The target is a probable tRNA sulfurtransferase (THUMP domain) from Lactococcus lactis subsp. cremoris: AEVSNRLTKVFGIQNFSPSIKVEKSMPIIKKEVVALFKEIYSEGQTFKIATRRADHNFELDSTELNIALGDVVFDNFSYAKVQMKKPDITLRVEIRQDATYLSFED

The starting design is an 88-residue minibinder: QLLLNLLEASDEDLVEVAKDYYNEEEIEFLRGLNRKLYYHLAVLKEAGELSEEKVKKYIEKFAKENGVDPEKAIKVIEKAAEKYAASQ

Modelled complex:
Amino acid sequence: AEVSNRLTKVFGIQNFSPSIKVEKSMPIIKKEVVALFKEIYSEGQTFKIATRRADHNFELDSTELNIALGDVVFDNFSYAKVQMKKPDITLRVEIRQDATYLSFED
Amino acid sequence: QLLLNLLEASDEDLVEVAKDYYNEEEIEFLRGLNRKLYYHLAVLKEAGELSEEKVKKYIEKFAKENGVDPEKAIKVIEKAAEKYAASQ
């Protein structure tokens, strides 16, 4: 894995990270979400996924994206705890014309 | 509407209520469903799309994917939510 790309995100020093650019493919997006979550999430923290779709031709809308990505998180991190208001971590996913951008804020 | 109680019950609270009615295999299924269901309900509510129909469709889909009777799954979830509400 590209450890430097994830670790150079300023985890725990700022309220959010720079975006990670990934391909606009659901299997790749799911893989990268799991990888990012593994790097930033600690048991006991609460999380939320927030998606935005600037490319309205993408195969899933924002609600479908939130659900699909949440399912993937719970499938890989059975201890994950969601909180929609004032979560400890927000994982942001933005679908643009050129790519998908992943980031987090705490 | 008892489905809204699922948004306020924690995973552990629901399991604690349900254990008096269900065996450990049923509780394990309920635990897995409950985590995903909470998230799905919260996403739908935040989007302004929450409806009892959509919630039941998700429970049916999840039950079928796990080889569980969809009608039983809905009844188990509704009963656990009723028990939770009554304990408040």

The site runs along a helical face of the target bearing T63, N66, I67, G70, D71, F74 and D75, then continues through the loop S78–A80 and strand residues K81 and V82 to M84. The binder lays helix 2 against it. In the starting design, binder Y39 rests on target N66, G70, F74 and V82. On one side of it, binder R35 and K36 also meet target F74; on the other, binder H40 and V43 cover target I67, and binder A42 touches target M84.

All structures and binding changes here are computed by a model, not measured. Every mutation is in the binder, and each mutant is built on and compared with the best design so far, the incumbent.

Would the R35N mutant bind the target less well than the starting design?

Prediction: No, about as well. In helix 2, the arginine lies against target F74 and hydrogen-bonds to the backbone of target S78. Asparagine keeps the F74 contact and bonds to the backbone of target A80 instead, so one link to this loop may stand in for another. The starting design remains the incumbent.

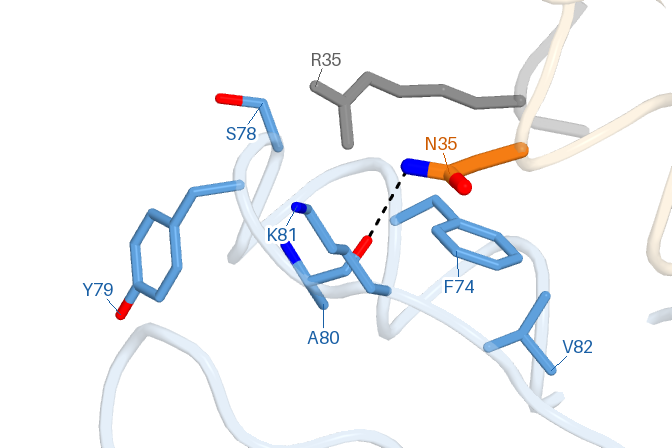
R35N beside target F74 and S78–V82, with the old side chain gray, the new one orange and target residues blue. Here and below, any dashes link polar atoms that lie close in one sampled model; a bond that most other predictions lack is treated as absent in the text.

Is binding better after H40F, or not?

Prediction: Better, yes. Phenylalanine keeps the histidine's contact with target I67 but cannot make its hydrogen bond to target D71. A nonpolar ring plausibly suits the isoleucine better. Other contacts shift too: binder Y58 now bonds to target D71 and binder E49 meets target T63, while binder E46 loses its salt bridge to target K48. H40F is carried forward.

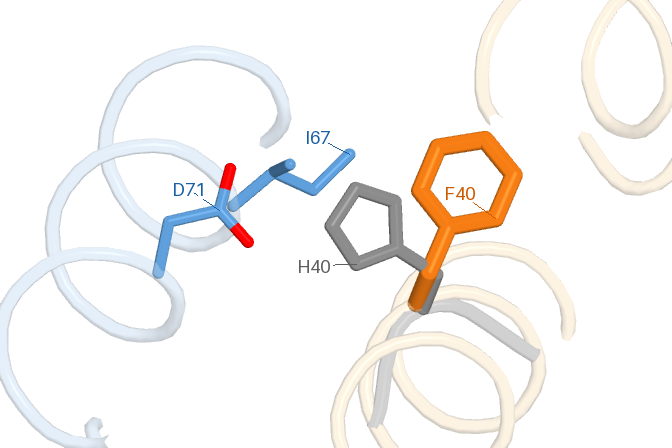
H40F with target I67 and D71.

If K36Q were the only difference from the incumbent, would binding remain the same?

Prediction: No, it would decrease. This helix 2 lysine leans on target F74 and forms a salt bridge with target D75. Glutamine still reaches the ring but has no charge to offer the aspartate, which probably accounts for the loss. K36 stays.

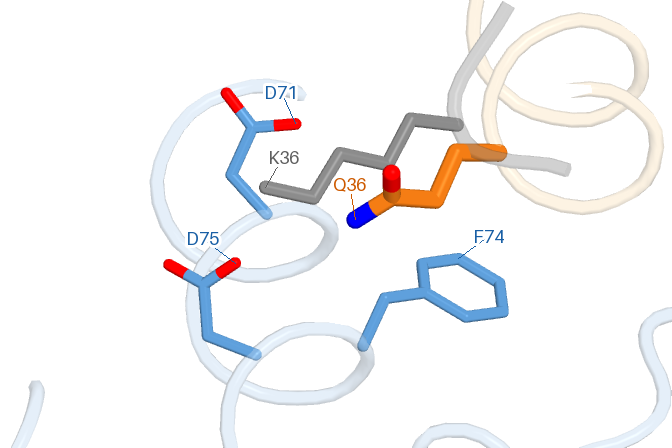
K36Q with target D71, F74 and D75.

If we make E49Y, do we lose affinity?

Prediction: Yes, affinity falls sharply. From a binder loop, E49 touches target T63 and hydrogen-bonds to it. With tyrosine there, the binder cannot be placed reliably on the target, so there are no new contacts to interpret. The bulky ring may fit poorly where the glutamate sits. The mutation is dropped.

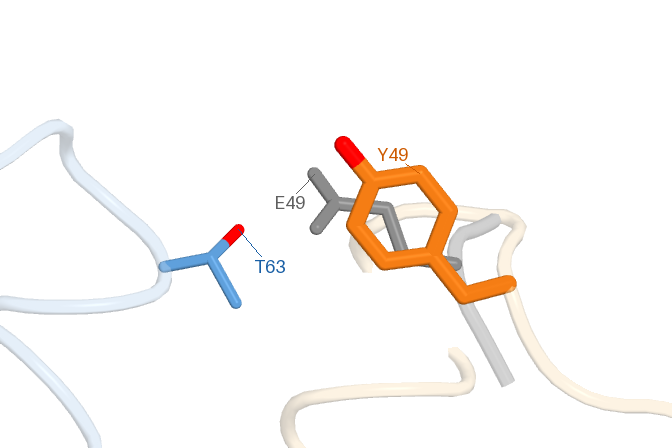
E49Y with target T63.

Would the R35L mutant bind less well than the incumbent?

Prediction: Yes, less well. In this incumbent, R35 only grazes target F74 and S78. Leucine settles against F74, while binder Y58 stops packing against target D71. Greasy contact with the ring seems not to be enough at this position, though the contacts give no clear cause for the decline.

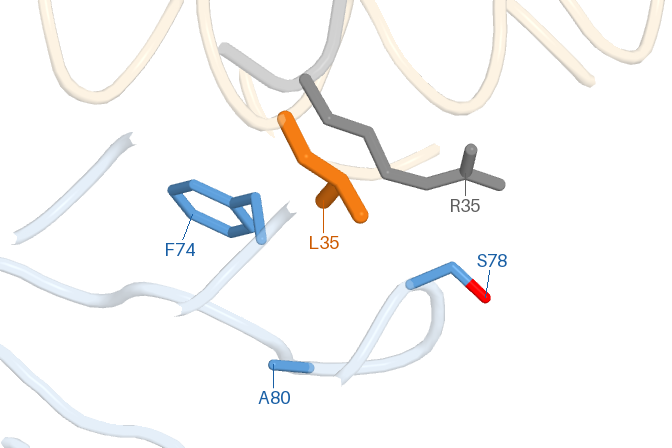
R35L with target F74, S78 and A80.

Does R35E improve binding, or not?

Prediction: It does not; binding is worse. Glutamate makes more contact than the arginine, touching target F74 and K81 and bonding to the backbone of target V82. However, binder Y58 loses both its packing and its hydrogen bond with target D71. That loss, or a negative charge near the target's acidic helix, may outweigh the gains. R35 stays.

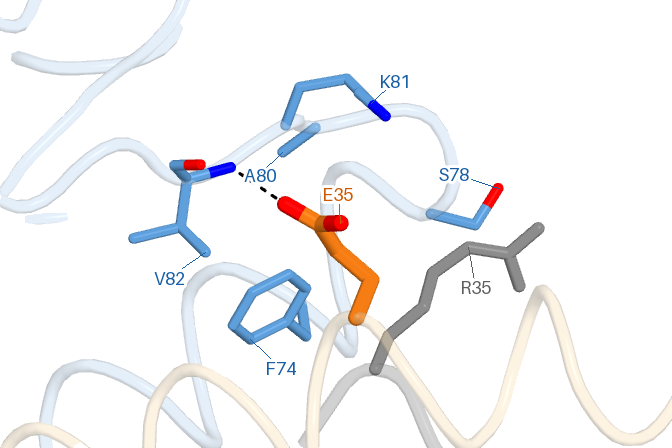
R35E with target F74, S78, A80, K81 and V82.

With Y39R as the only change, would binding stay the same?

Prediction: No, it would decrease greatly. In the middle of the helix 2 face, the tyrosine hydrogen-bonds to target N66 and spreads across N66, G70, F74 and V82. The arginine mutant yields no trustworthy bound arrangement. A flexible, charged chain is probably a poor substitute for a flat ring on this largely nonpolar patch. Y39 is retained.

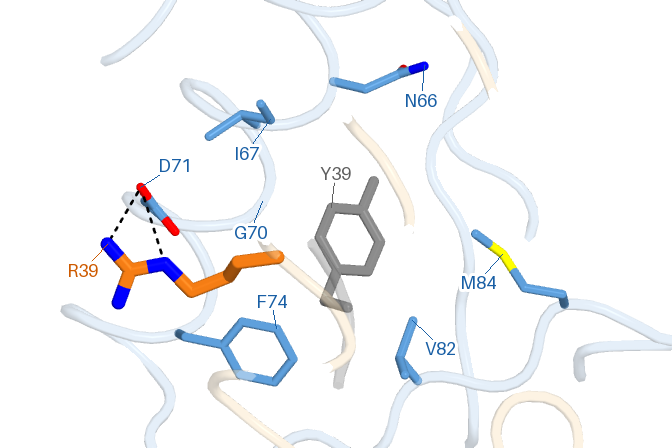
Y39R among target N66, I67, G70, D71, F74, V82 and M84.

If we make G32V/A42L, do we lose affinity?

Prediction: No, we gain a great deal. Both positions are in helix 2. Leucine meets target M84, as the alanine does, but has more nonpolar surface to offer. Valine brushes target F74 and S78, where glycine has no lasting contact, and it may also restrain the backbone. Next door, binder R31 gains hydrogen bonds to target S78 and contact with target Y79, while binder Y39 loses a hydrogen bond to target N66. Neither mutation is tested alone, so the credit belongs to the pair, and both enter the incumbent.

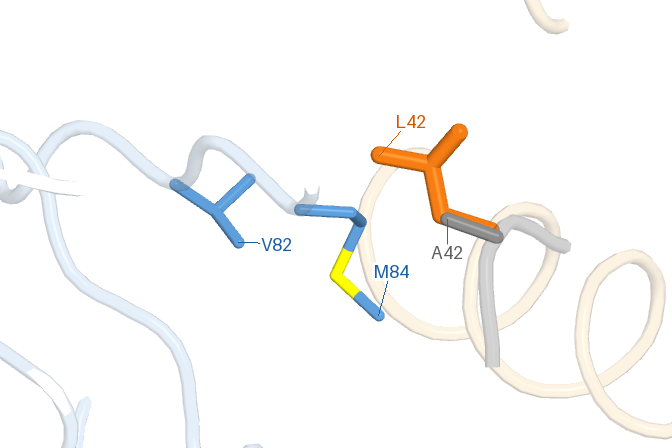
A42L with target V82 and M84.

Would the K36L mutant bind less well than this new incumbent?

Prediction: Yes, far less well. The lysine lies along target D71 and F74 and pairs its charge with target D75. With leucine, the binder's position on the target becomes uncertain. Both glutamine and leucine remove the charge, and leucine may cost more because it also puts a purely nonpolar group beside the aspartates. K36 is kept.

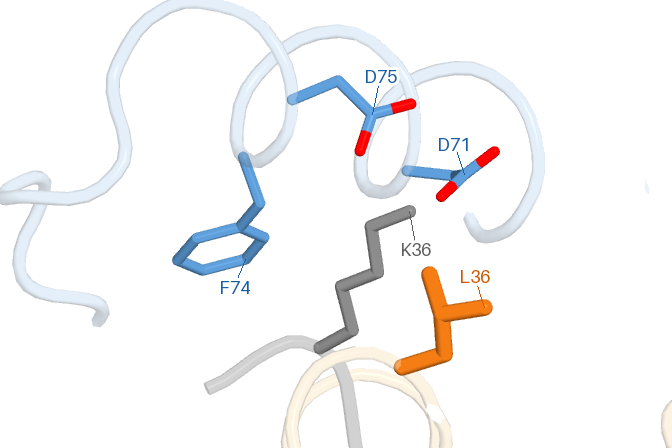
K36L beside target D71, F74 and D75.

Is binding better after R31L, or not?

Prediction: Not better, but worse. Early in helix 2, R31 bonds to the side chain and backbone of target S78 and rests against target Y79. Leucine cannot make those bonds and finds no stable contact. Binder R35 also trades its bonds to the target backbone at Y79 and A80 for a bond at S78, suggesting that the arginines engage this loop together. The incumbent stands.

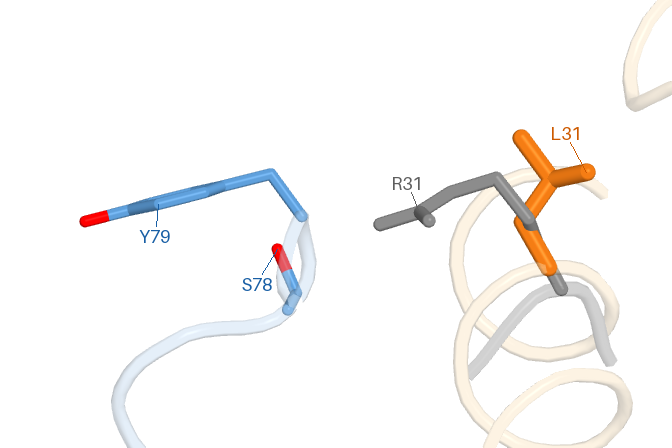
R31L with target S78 and Y79.

If F62H were the only difference, would binding remain the same?

Prediction: No, it would increase. Position 62 is in helix 3, where phenylalanine has no persistent contact with the target. Histidine can donate a hydrogen bond, and it forms one with target D71, a likely source of the gain. Binder V32 also settles onto target F74. F62H is carried forward.

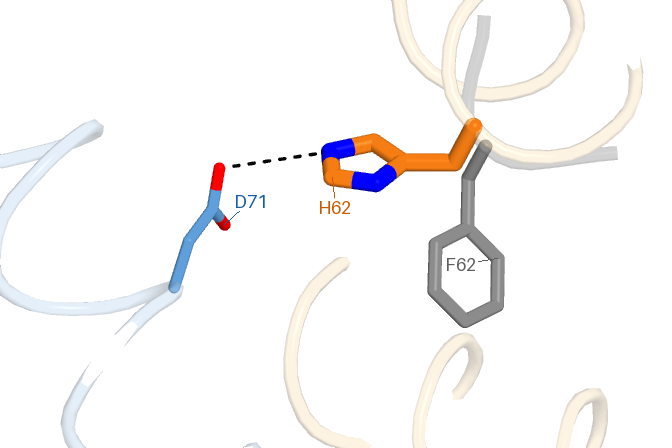
F62H with target D71.

If we make V43L, does affinity fall?

Prediction: No, affinity is kept. From helix 2, leucine covers target N66 and I67 just as valine does. Binder Y39 exchanges its contacts with target N66 for a backbone bond to target I49 and contact with target M84. There appears to be room for the larger side chain but no reward for it, and V43 stays.

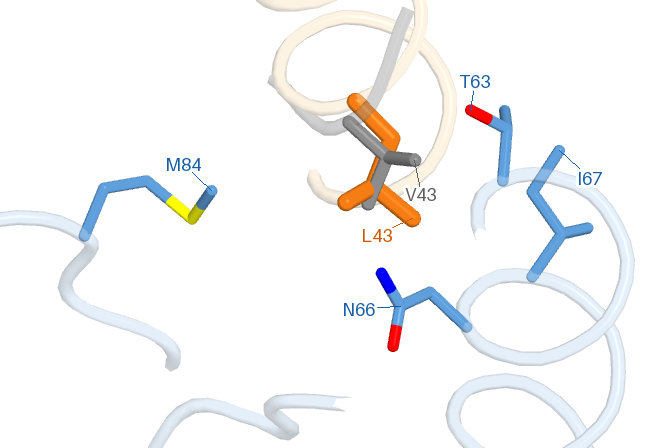
V43L with target T63, N66, I67 and M84.

Would the R31M mutant bind less well than the incumbent?

Prediction: Yes, less well. Methionine is long and flexible like arginine, yet it keeps neither the hydrogen bonds to target S78 nor the contact with target Y79. Binder R35 slips from target Y79 toward S78, and binder V32 loses its packing with target F74. Together with R31L, this suggests that the arginine's polar tip is what matters. R31 remains.

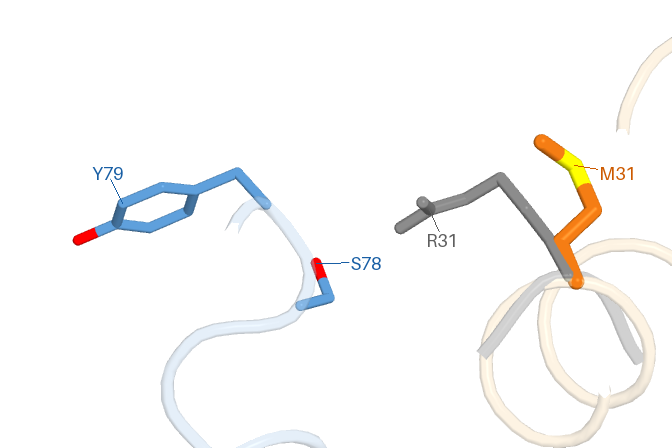
R31M beside target S78 and Y79.

Is binding better after L41K, or not?

Prediction: Yes, it is better. Neither leucine nor lysine at this helix 2 position makes lasting contact with the target, so the contacts do not explain the result. Longer-range attraction to the target's acidic residues is one possibility. L41K joins the incumbent.

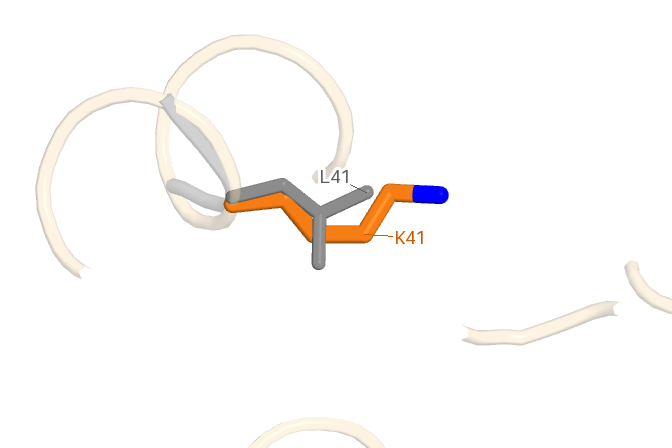
L41K, with no target residue near enough to be drawn.

If V43Y/H62K were the only differences, would binding remain the same?

Prediction: Yes, about the same. Tyrosine at 43 keeps target N66 and gives up I67, reaching instead to target M84 and I49 and bonding to the I49 backbone. Lysine at 62 replaces the histidine's hydrogen bond to target D71 with a salt bridge. Each mutation could be neutral, or their effects could cancel. Neither is carried forward.

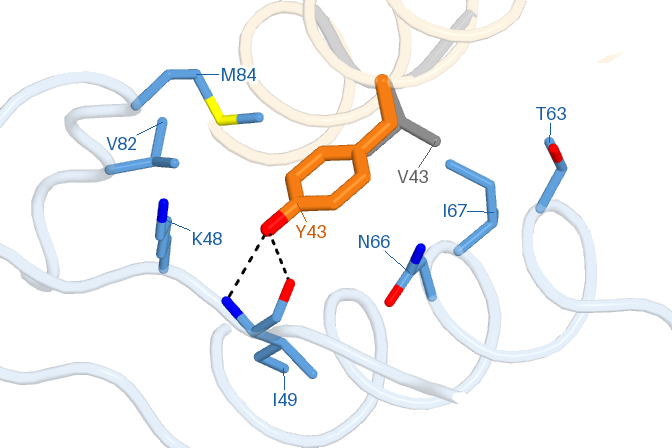
V43Y among target K48, I49, T63, N66, I67, V82 and M84.

If we make R35S, do we lose affinity?

Prediction: Yes, affinity falls. By now R35 lies against target F74 and Y79 and bonds to the target backbone at Y79 and A80. Serine keeps F74 and bonds to target K81, but lets go of the loop. Asparagine, tolerated in the starting design, retains a bond to that loop, which may be the difference. The arginine stays.

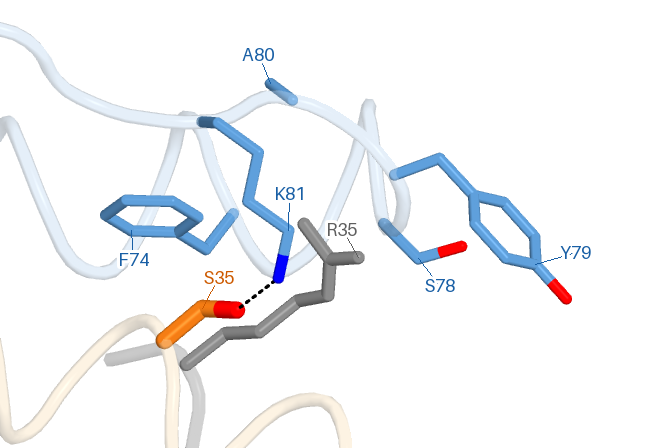
R35S with target F74 and S78–K81.

Would the R31Q/K36R mutant bind less well than the incumbent?

Prediction: Yes, much less well. Arginine at 36 keeps target F74 and forms salt bridges with target D71 and D75. Glutamine at 31, however, loses hold of target S78 and Y79, and binder V32 and R35 both lose their packing with target F74. A loosened grip on the loop would fit the other position 31 mutants, but K36R is never tested alone and may share the blame. Both are dropped.

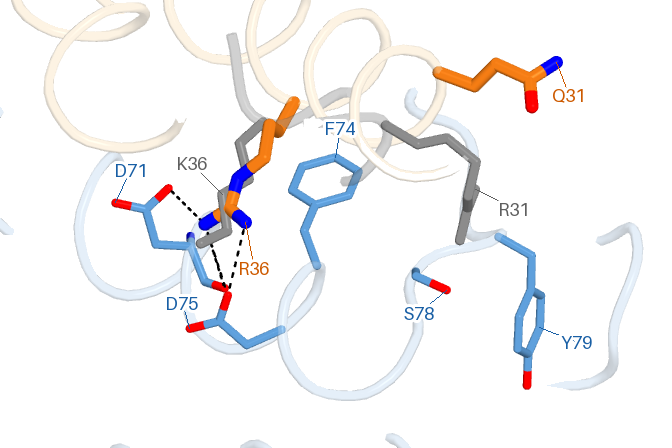
K36R and R31Q with target D71, F74, D75, S78 and Y79.

Is binding better after Y39F, or not?

Prediction: Not better; essentially unchanged. Removing the hydroxyl removes the bond to the backbone of target N66, but the ring still covers target N66, G70, F74 and V82 and now touches I49 as well. Binder L44 also meets target I67. Set beside Y39R, this suggests that the ring matters more than the hydroxyl. The incumbent keeps Y39.

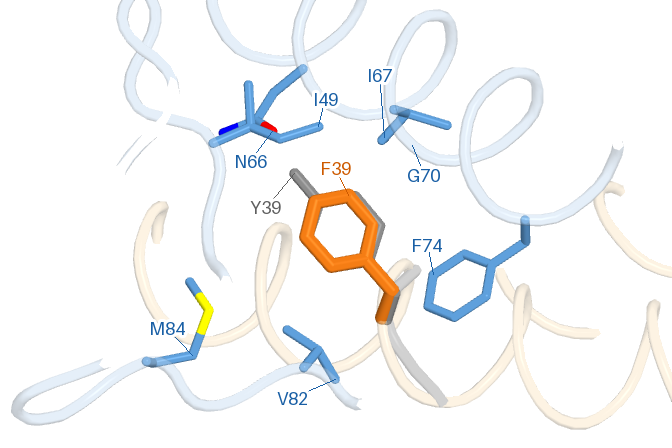
Y39F among target I49, N66, I67, G70, F74, V82 and M84.

The best design of the series carries G32V/H40F/L41K/A42L/F62H: QLLLNLLEASDEDLVEVAKDYYNEEEIEFLRVLNRKLYYFKLVLKEAGELSEEKVKKYIEKHAKENGVDPEKAIKVIEKAAEKYAASQ

It is predicted to bind far better than the starting design, and its interface is modelled with confidence.

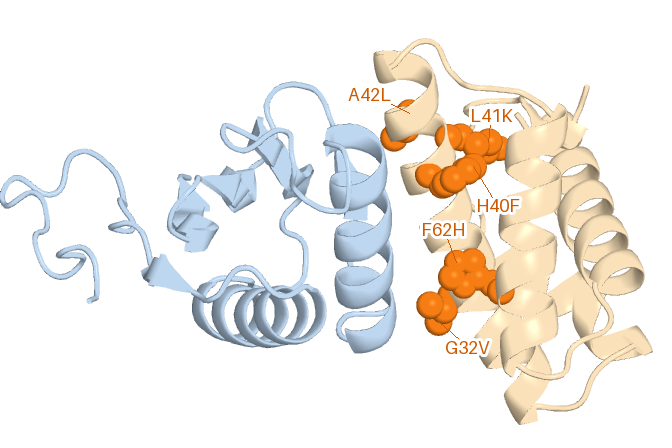
The whole final complex, with the target pale blue, the binder pale orange and side chains that differ from the start as orange spheres.

Against this target, the predictions favor a binder helix with a nonpolar middle and polar anchors alongside it. The middle needs an aromatic ring at binder position 39, either tyrosine or phenylalanine, over target G70, F74 and V82, and it benefits from phenylalanine at 40 against target I67. Binder V32 by target F74 and binder L42 on target M84 are favored as a pair, while position 43 accepts valine or leucine.

The favored anchors are binder R31 and R35 on the target's S78–A80 loop, binder K36 paired with target D75, and hydrogen-bond donors from helix 3, Y58 and H62, facing target D71. Lysine is also preferred to leucine at binder position 41, for no evident structural reason.

In the binder, the predictions argue against uncharged residues at 36, leucine or methionine at 31, the R31Q/K36R combination, arginine at 39, tyrosine at 49, and leucine, glutamate or serine at 35.